The target was a STAS/SEC14 domain-containing protein from Adhaeribacter.

Target sequence: MIYFDKPFATIELEQENNLLVLTWHGFANSEEFQEARTKAVQLSRLHGIKRWVSNMKEMKAIRQADQEWSVNTWLPEFLTLNIEKWAIVVSDDMFNQMAMSSMMSKMRPRLPYPVEYFQDVNAARNWAVR

Starting nanobody sequence: QVQLVESGGGSVQPGGSLRLSCVVSGYPISSLIIGWFRQVPGKGLEWVSGIIVRNSDTYYADSVKGRFTISQDNAKNTVYLQMNSLKPEDTAMYYCAAIPLDFDPDEEPYYWGKGTQVTVSS

Here is the predicted structure of the unmutated complex.
């Protein structure tokens, strides 16, 4: 079921699998990026979500300020969730890949669960729900 | 207007070192995120290293951690990639590329250099 559907991002929940799928569409400015990320945490808390897929395949660059916001502001809220698995579908965009590497270098040591990278959303979903 | 020019490529034996330079004109590097990328023959483009110049924050792909060091010289508007302990698999065309800190695709493109060849062979 779709709970958030904007030109820049879509959030779907598969409640039978305790799964959230956050799909990015192109470039998100700071307000858009922060709105989607915040909404995904809120929905995860409300619905007891334990499995995440971040589909970044079509996502473009992430602004430096939003990378900082992700580490300093968003991550503490994300850590309040009882996430068991986080699957990431790698973007085709090289600056997105750099941004994810940058953020994850700071975030990964604080994450107490598996984070895995995929080229394909179906593979990511299959792994996340196991 | 904005130009990125790579230099410092060449041929080296395995275990050798090279330093690449990325000279930027038309934009202060203190307002940029700058990355090094490489194209290995028969493979796609691969991210190597990056720097957020304002904060001097540096990042590396796992394949180069401990061997490569990215750095900046703001007075020369230049970013460097020091490549140590080079391996044959590091052979590639190396590109520097940049986006502004406040990137907006409706206002500016990604900025790319033309590349510099690095060859590591016996």
């Amino acid at each position: 079921m779709i709970y958030f559907d904007k030109p820049f991002a879509t959030i779907e929940l598969e409640q039978e699998n305790n799964l959230l799928v956050l799909t990015w569409h192109g470039f998100a400015n700071s307000e858009e990026f922060q709105e989607a990320r915040t909404k995904a945490v809120q929905l995860s808390r409300l619905h007891g979500i334990k499995r995440w897929v971040s589909n970044m395949k079509e996502m473009k660059a992430i602004r430096q300020a939003d990378q900082e916001w992700s580490v300093n502001t968003w991550l503490p809220e994300f850590l309040t969730l009882n996430i068991e698995k986080w699957a990431i579908v790698v973007s085709d965009d090289m600056f997105n890949q750099m941004a994810m590497s940058s953020m994850m270098s700071k975030m990964r040591p604080r994450l107490p669960y598996p984070v895995e990278y995929f080229q394909d959303v179906n593979a990511a979903r299959n792994w996340a729900v196991r | 207007q904005v130009q990125l020019v790579e230099s410092g490529g060449g041929s080296v034996q395995p275990g050798g070192s090279l330093r690449l330079s990325c000279v930027v004109s038309g934009y202060p590097i203190s307002s940029l995120i700058i990355g090094w990328f490489r194209q290995v023959p028969g493979k796609g483009l691969e991210w190597v290293s990056g720097i957020i110049v304002r904060n001097s924050d540096t990042y590396y792909a796992d394949s180069v951690k401990g061997r490569f060091t990215i750095s900046q010289d703001n007075a020369k508007n230049t970013v460097y990639l020091q490549m140590n302990s080079l391996k044959p698999e590091d052979t590639a065309m190396y590109y520097c590329a940049a986006i502004p800190l406040d990137f907006d695709p409706d206002e500016e493109p990604y900025y790319w250099g033309k590349g510099t060849q690095v060859t590591v062979s016996s």

Every structure and binding effect described here was computed, and none was measured.

The first mutant was Ile34→Val/Asp57→Phe. In the binder, Ile34 of CDR1 grazed target Met98, while Asp57 of CDR2 formed a salt bridge with target Lys106. Predicted binding dropped sharply, and no reliable bound arrangement emerged. Losing the charge pair was a plausible cause, though the two mutations could not be separated.

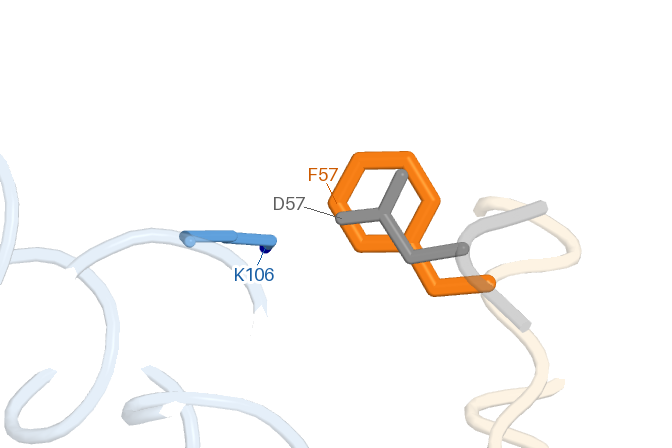
Asp57→Phe beside target Lys106, with the old side chain gray, the new one orange and the target's residues blue. Dashes in these pictures mark polar contacts in a single prediction; the text follows the consensus of the predictions, so the two can differ.

Asp102→Gln/Phe103→Glu altered CDR3. Asp102 brushed target Arg63, while Phe103 lay against target Phe27 and Ala61 and made a backbone hydrogen bond to Arg63. Judged against the incumbent, still the starting design, the pair conferred greatly diminished predicted binding. The complex became uncertain, perhaps because a carboxylate suited that nonpolar patch poorly.

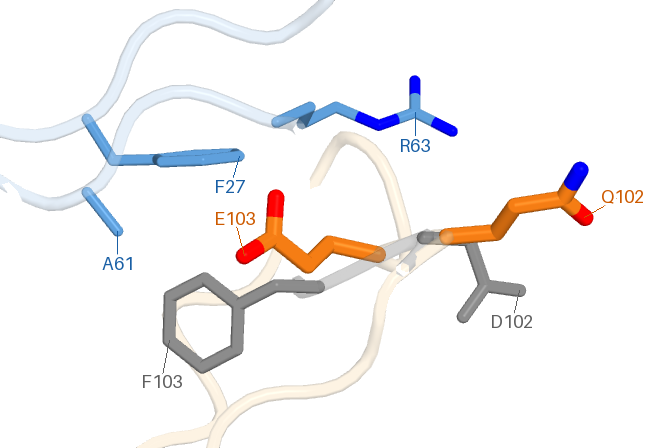
Asp102→Gln/Phe103→Glu with target Phe27, Ala61 and Arg63.

Asp57→Asn exchanged the partner of target Lys106 for a neutral residue of similar shape. Its computed effect was to reduce binding severely, leaving no dependable placement. With size nearly unchanged, the negative charge was probably what the starting design needed here.

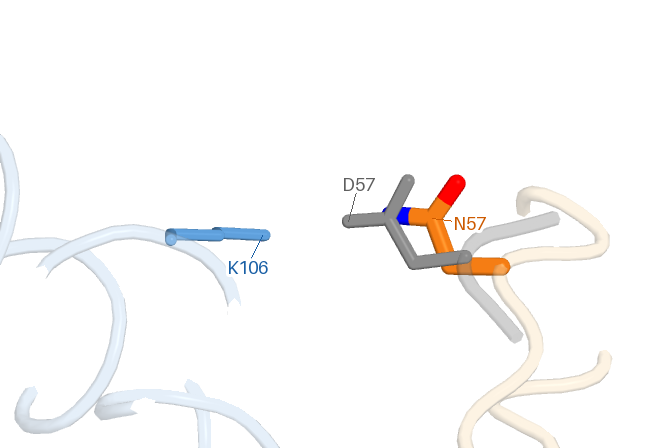
Asp57→Asn beside target Lys106.

Tyr110→Arg replaced a CDR3 residue that rested against target Ala61, Asp93 and Phe95, hydrogen-bonding to Asp93 and the backbone of Ala61. Modelled binding dropped. Arginine formed a salt bridge with Asp93, which apparently did not repay the loss of the ring's packing and the bond to Ala61.

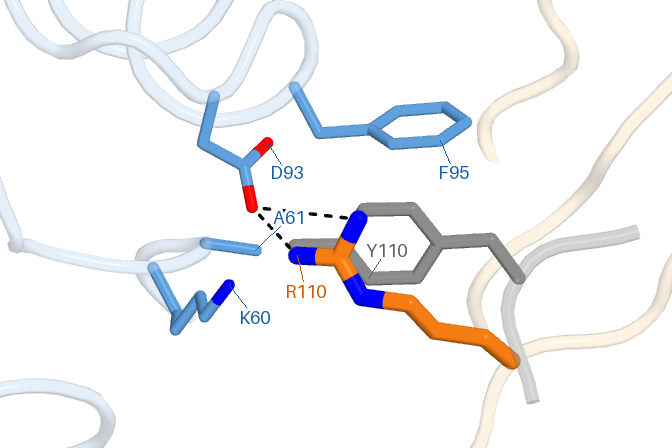
Tyr110→Arg among target Lys60, Ala61, Asp93 and Phe95.

Ile52→Leu/Tyr110→Phe reshaped a CDR2 contact with target Gln64 and removed the tyrosine hydroxyl near target Ala61 and Asp93. Against the incumbent, it conferred much weaker predicted binding. The nanobody could not be placed with confidence, and either mutation might have been responsible.

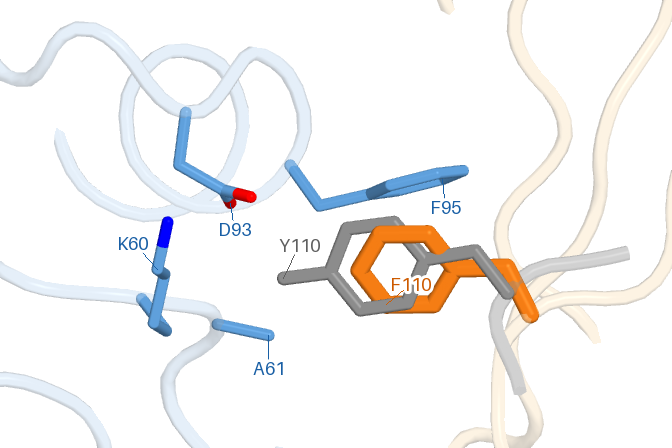
The Tyr110→Phe mutation of this pair, with target Lys60, Ala61, Asp93 and Phe95.

Tyr59→Leu changed a CDR2 residue that touched and hydrogen-bonded to target Ser102. It did essentially nothing to predicted binding and was not kept. Leucine met target Met98 and Ser102, and binder Arg54 gained a salt bridge with target Glu68. The hydrogen bond seemed dispensable, or was offset by these gains.

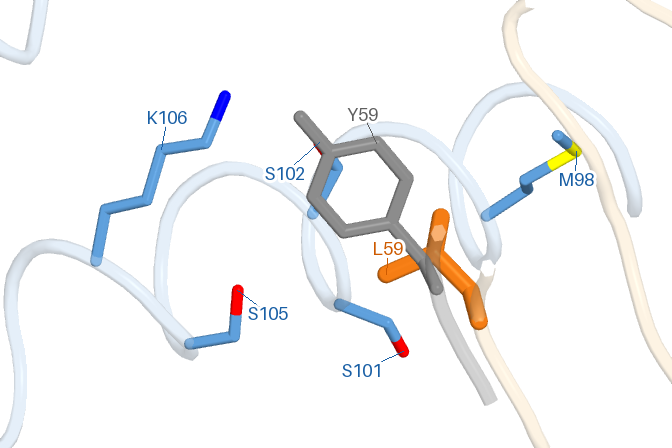
Tyr59→Leu with target Met98, Ser101, Ser102, Ser105 and Lys106.

Tyr110→Phe then came alone, retaining the ring that contacted target Ala61, Asp93 and Phe95. Computed binding fell steeply, with no trustworthy pose. Only the hydroxyl had gone, so its hydrogen bonding probably anchored the loop. That would also explain the milder loss with arginine, which still offered Asp93 a polar partner.

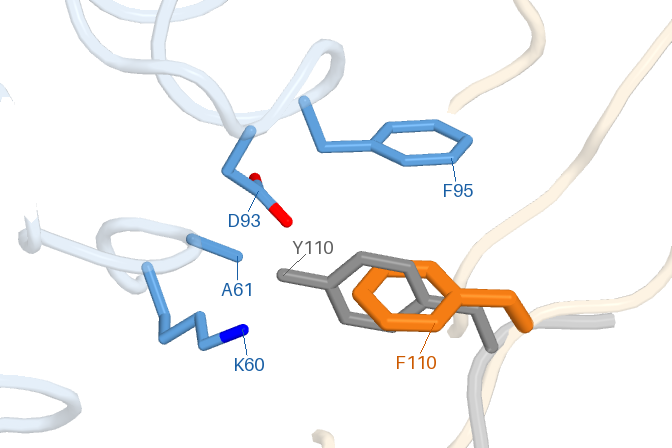
Tyr110→Phe alone, with target Lys60, Ala61, Asp93 and Phe95.

Pro105→Tyr/Tyr110→Phe combined the same hydroxyl removal with replacement of a CDR3 proline lying against target Phe27. Relative to the incumbent, it conferred far poorer predicted binding. Again no pose was convincing, so the added aromatic ring evidently could not compensate for Phe110.

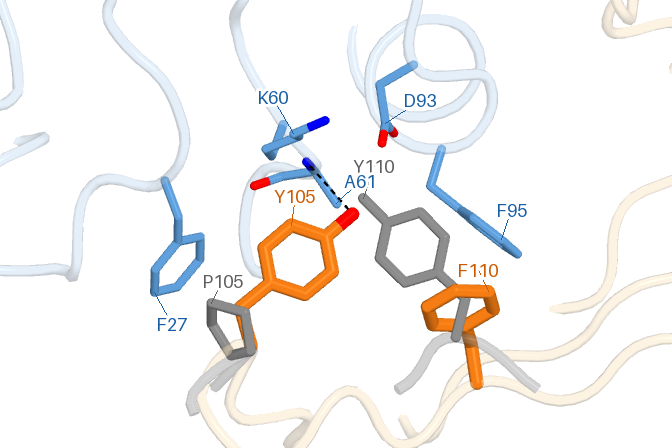
Pro105→Tyr/Tyr110→Phe with target Phe27, Lys60, Ala61, Asp93 and Phe95.

Asn55→Asp/Ile99→Val changed a CDR2 residue skimming target Gln64 and Glu68 and a CDR3 residue pressed against target Phe95. The modelled effect was to reduce binding. Val99 still reached Phe95 and binder Arg54 paired with Glu68, but Asp55 put a negative charge near that same glutamate. Repulsion, the smaller valine or both may have been the cost.

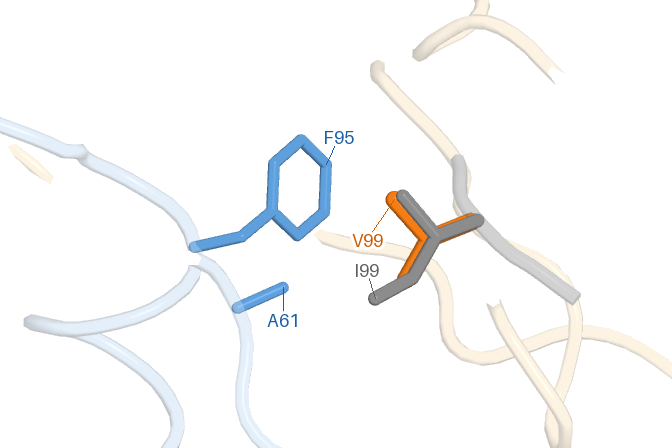
Ile99→Val with target Ala61 and Phe95.

Ile33→Met/Ala98→Val altered a CDR1 contact with target Met98 and a CDR3 residue at the edge of target Phe95. Predicted binding rose, and this mutant became the incumbent. The nanobody shifted, bringing Met33 against Phe95. Its framework Trp47 left target Met98 and Ser101 for Met94, its Tyr59 reached Met98, its Arg54 formed a salt bridge with target Glu68, and its Ile52 left target Gln64. The gain may have come from this broader reseating on the nonpolar surface, and neither mutation could be credited alone.

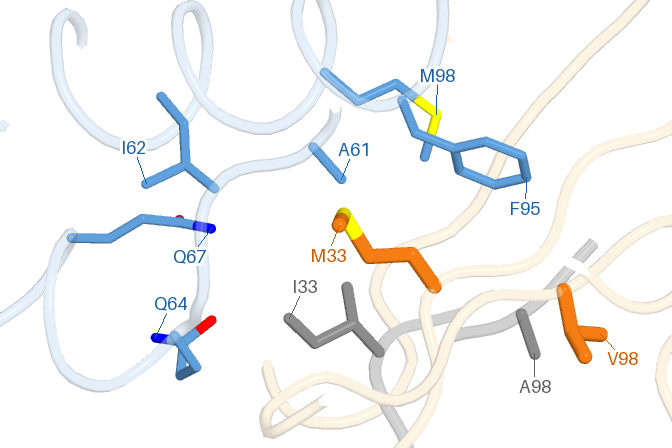
Ile33→Met/Ala98→Val with target Ala61, Ile62, Gln64, Gln67, Phe95 and Met98.

Asp57→Glu lengthened an acidic side chain that, in the shifted pose, only grazed target Ser102. Judged against the new incumbent, it conferred improved predicted binding and was carried forward. Glu57 hydrogen-bonded to Ser102. The extra methylene probably supplied reach while preserving the charge that asparagine and phenylalanine had lacked.

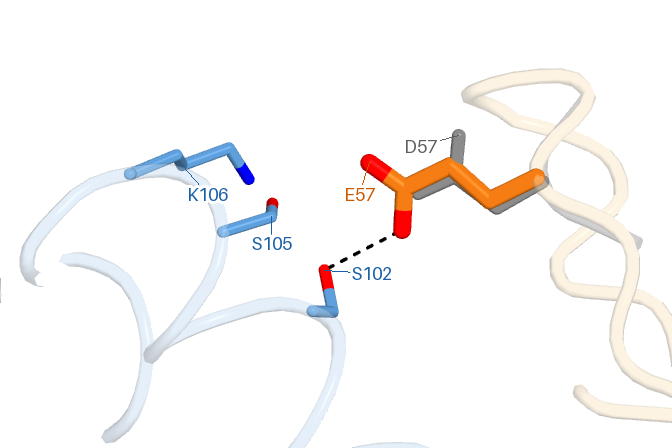
Asp57→Glu with target Ser102, Ser105 and Lys106.

Ile99→Pro revisited the CDR3 contact with target Phe95. Its effect was to improve computed binding, and it too joined the incumbent. Proline nestled against both Ala61 and Phe95 of the target, and binder Glu57 gained a salt bridge with target Lys106. Binder Leu101 traded its packing and backbone bond with target Gln64 for a backbone hydrogen bond to Arg63, while binder Phe37 lost target Met94. Proline restricts the backbone as isoleucine and valine do not, and may have held CDR3 in a better-fitting shape.

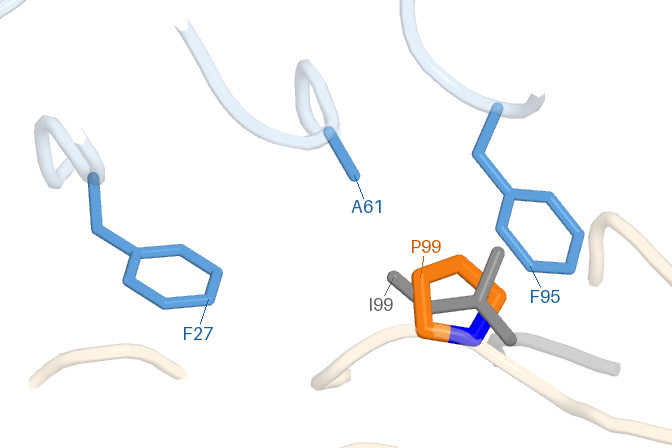
Ile99→Pro with target Phe27, Ala61 and Phe95.

Tyr59→Trp enlarged a ring that now lay against target Met98 and Ser101. Predicted binding stayed level, so tyrosine remained. Tryptophan kept those contacts, reached target Ser102 and hydrogen-bonded to Ser101. Binder Glu57 also settled against Ser102, but binder Ala97 lost target Phe95. Together with the leucine result, this suggested a position tolerant of different bulky side chains.

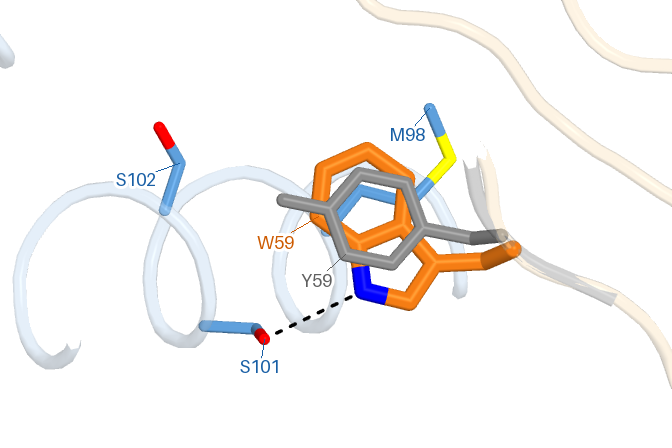
Tyr59→Trp with target Met98, Ser101 and Ser102.

Asn55→Gly removed a side chain in glancing contact with target Gln64, Ser102 and Lys106. Against the incumbent, it conferred no appreciable change in modelled binding and was not retained. Glycine made no persistent target contact, implying that the asparagine had contributed little.

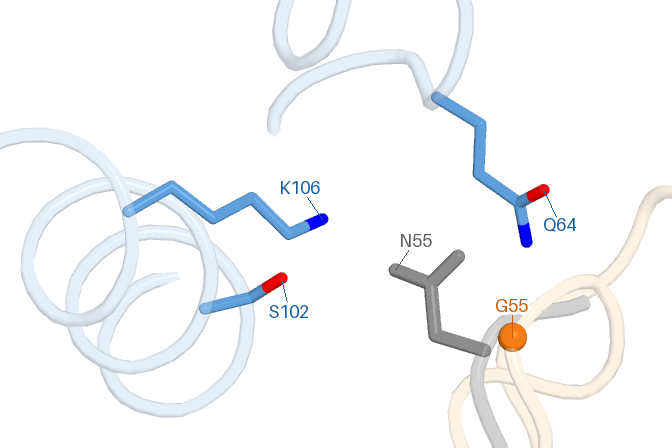
Asn55→Gly with target Gln64, Ser102 and Lys106.

Gly35→Tyr/Val98→Leu enlarged binder residues in CDR1 and CDR3 that each lightly touched target Phe95. The predicted effect was to reduce binding drastically, with no credible pose. The added bulk may have crowded the space that received Phe95, although neither mutation was tested alone.

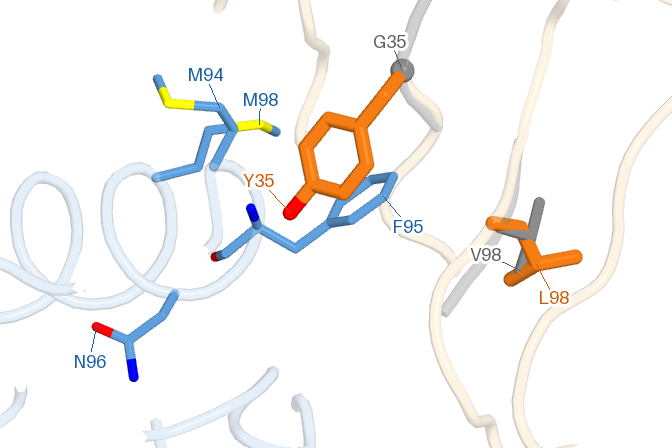
Gly35→Tyr/Val98→Leu laid onto the incumbent's pose, with target Met94, Phe95, Asn96 and Met98.

Ser31→Ala/Tyr110→Asp changed a CDR1 residue brushing target Gln64, along with the tyrosine that now contacted target Phe27, Asp93 and Phe95 and still hydrogen-bonded to Ala61 and Asp93. Computed binding fell far below the incumbent's, and no reliable complex appeared. Given the earlier mutants, Asp110 was the likelier cause, since it removed the ring and would have faced Asp93 with a like charge.

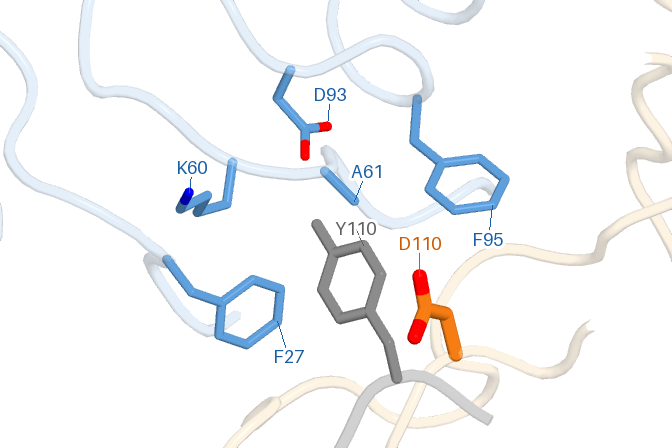
Tyr110→Asp with target Phe27, Lys60, Ala61, Asp93 and Phe95.

The best design overall carried Ile33→Met/Asp57→Glu/Ala98→Val/Ile99→Pro. It was predicted to bind far better than the starting nanobody, through a confidently modelled interface.

Final sequence: QVQLVESGGGSVQPGGSLRLSCVVSGYPISSLMIGWFRQVPGKGLEWVSGIIVRNSETYYADSVKGRFTISQDNAKNTVYLQMNSLKPEDTAMYYCAVPPLDFDPDEEPYYWGKGTQVTVSS

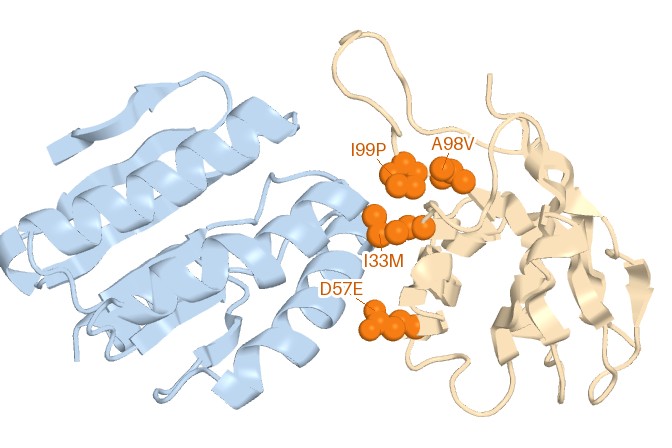
The whole final complex, with the target pale blue, the binder pale orange and side chains that differ from the start as orange spheres.

The predictions favored a binder that surrounded target Phe95 with closely fitted, largely nonpolar side chains: Met33, Phe37, Ala97, Pro99 and Tyr110, with Met33 having arrived alongside Val98. The clearest requirement was tyrosine at 110, hydrogen-bonded to target Asp93 and the Ala61 backbone. Binder Pro100 and Phe103 covered target Phe27, while binder Trp47 met target Met94 and binder Ile52 and Tyr59 met target Met98. In CDR2, the predictions favored complementary charges, with glutamate at 57 reaching target Ser102 and Lys106, and Arg54 facing target Glu68. Position 59 tolerated leucine or tryptophan, and 55 tolerated glycine.

The predictions disfavored removing the hydroxyl at binder position 110 or the charge at 57. Less certainly, because these mutations came in pairs, they also argued against acids at 55, 103 or 110 and against extra bulk at 35 and 98 beyond glycine and valine.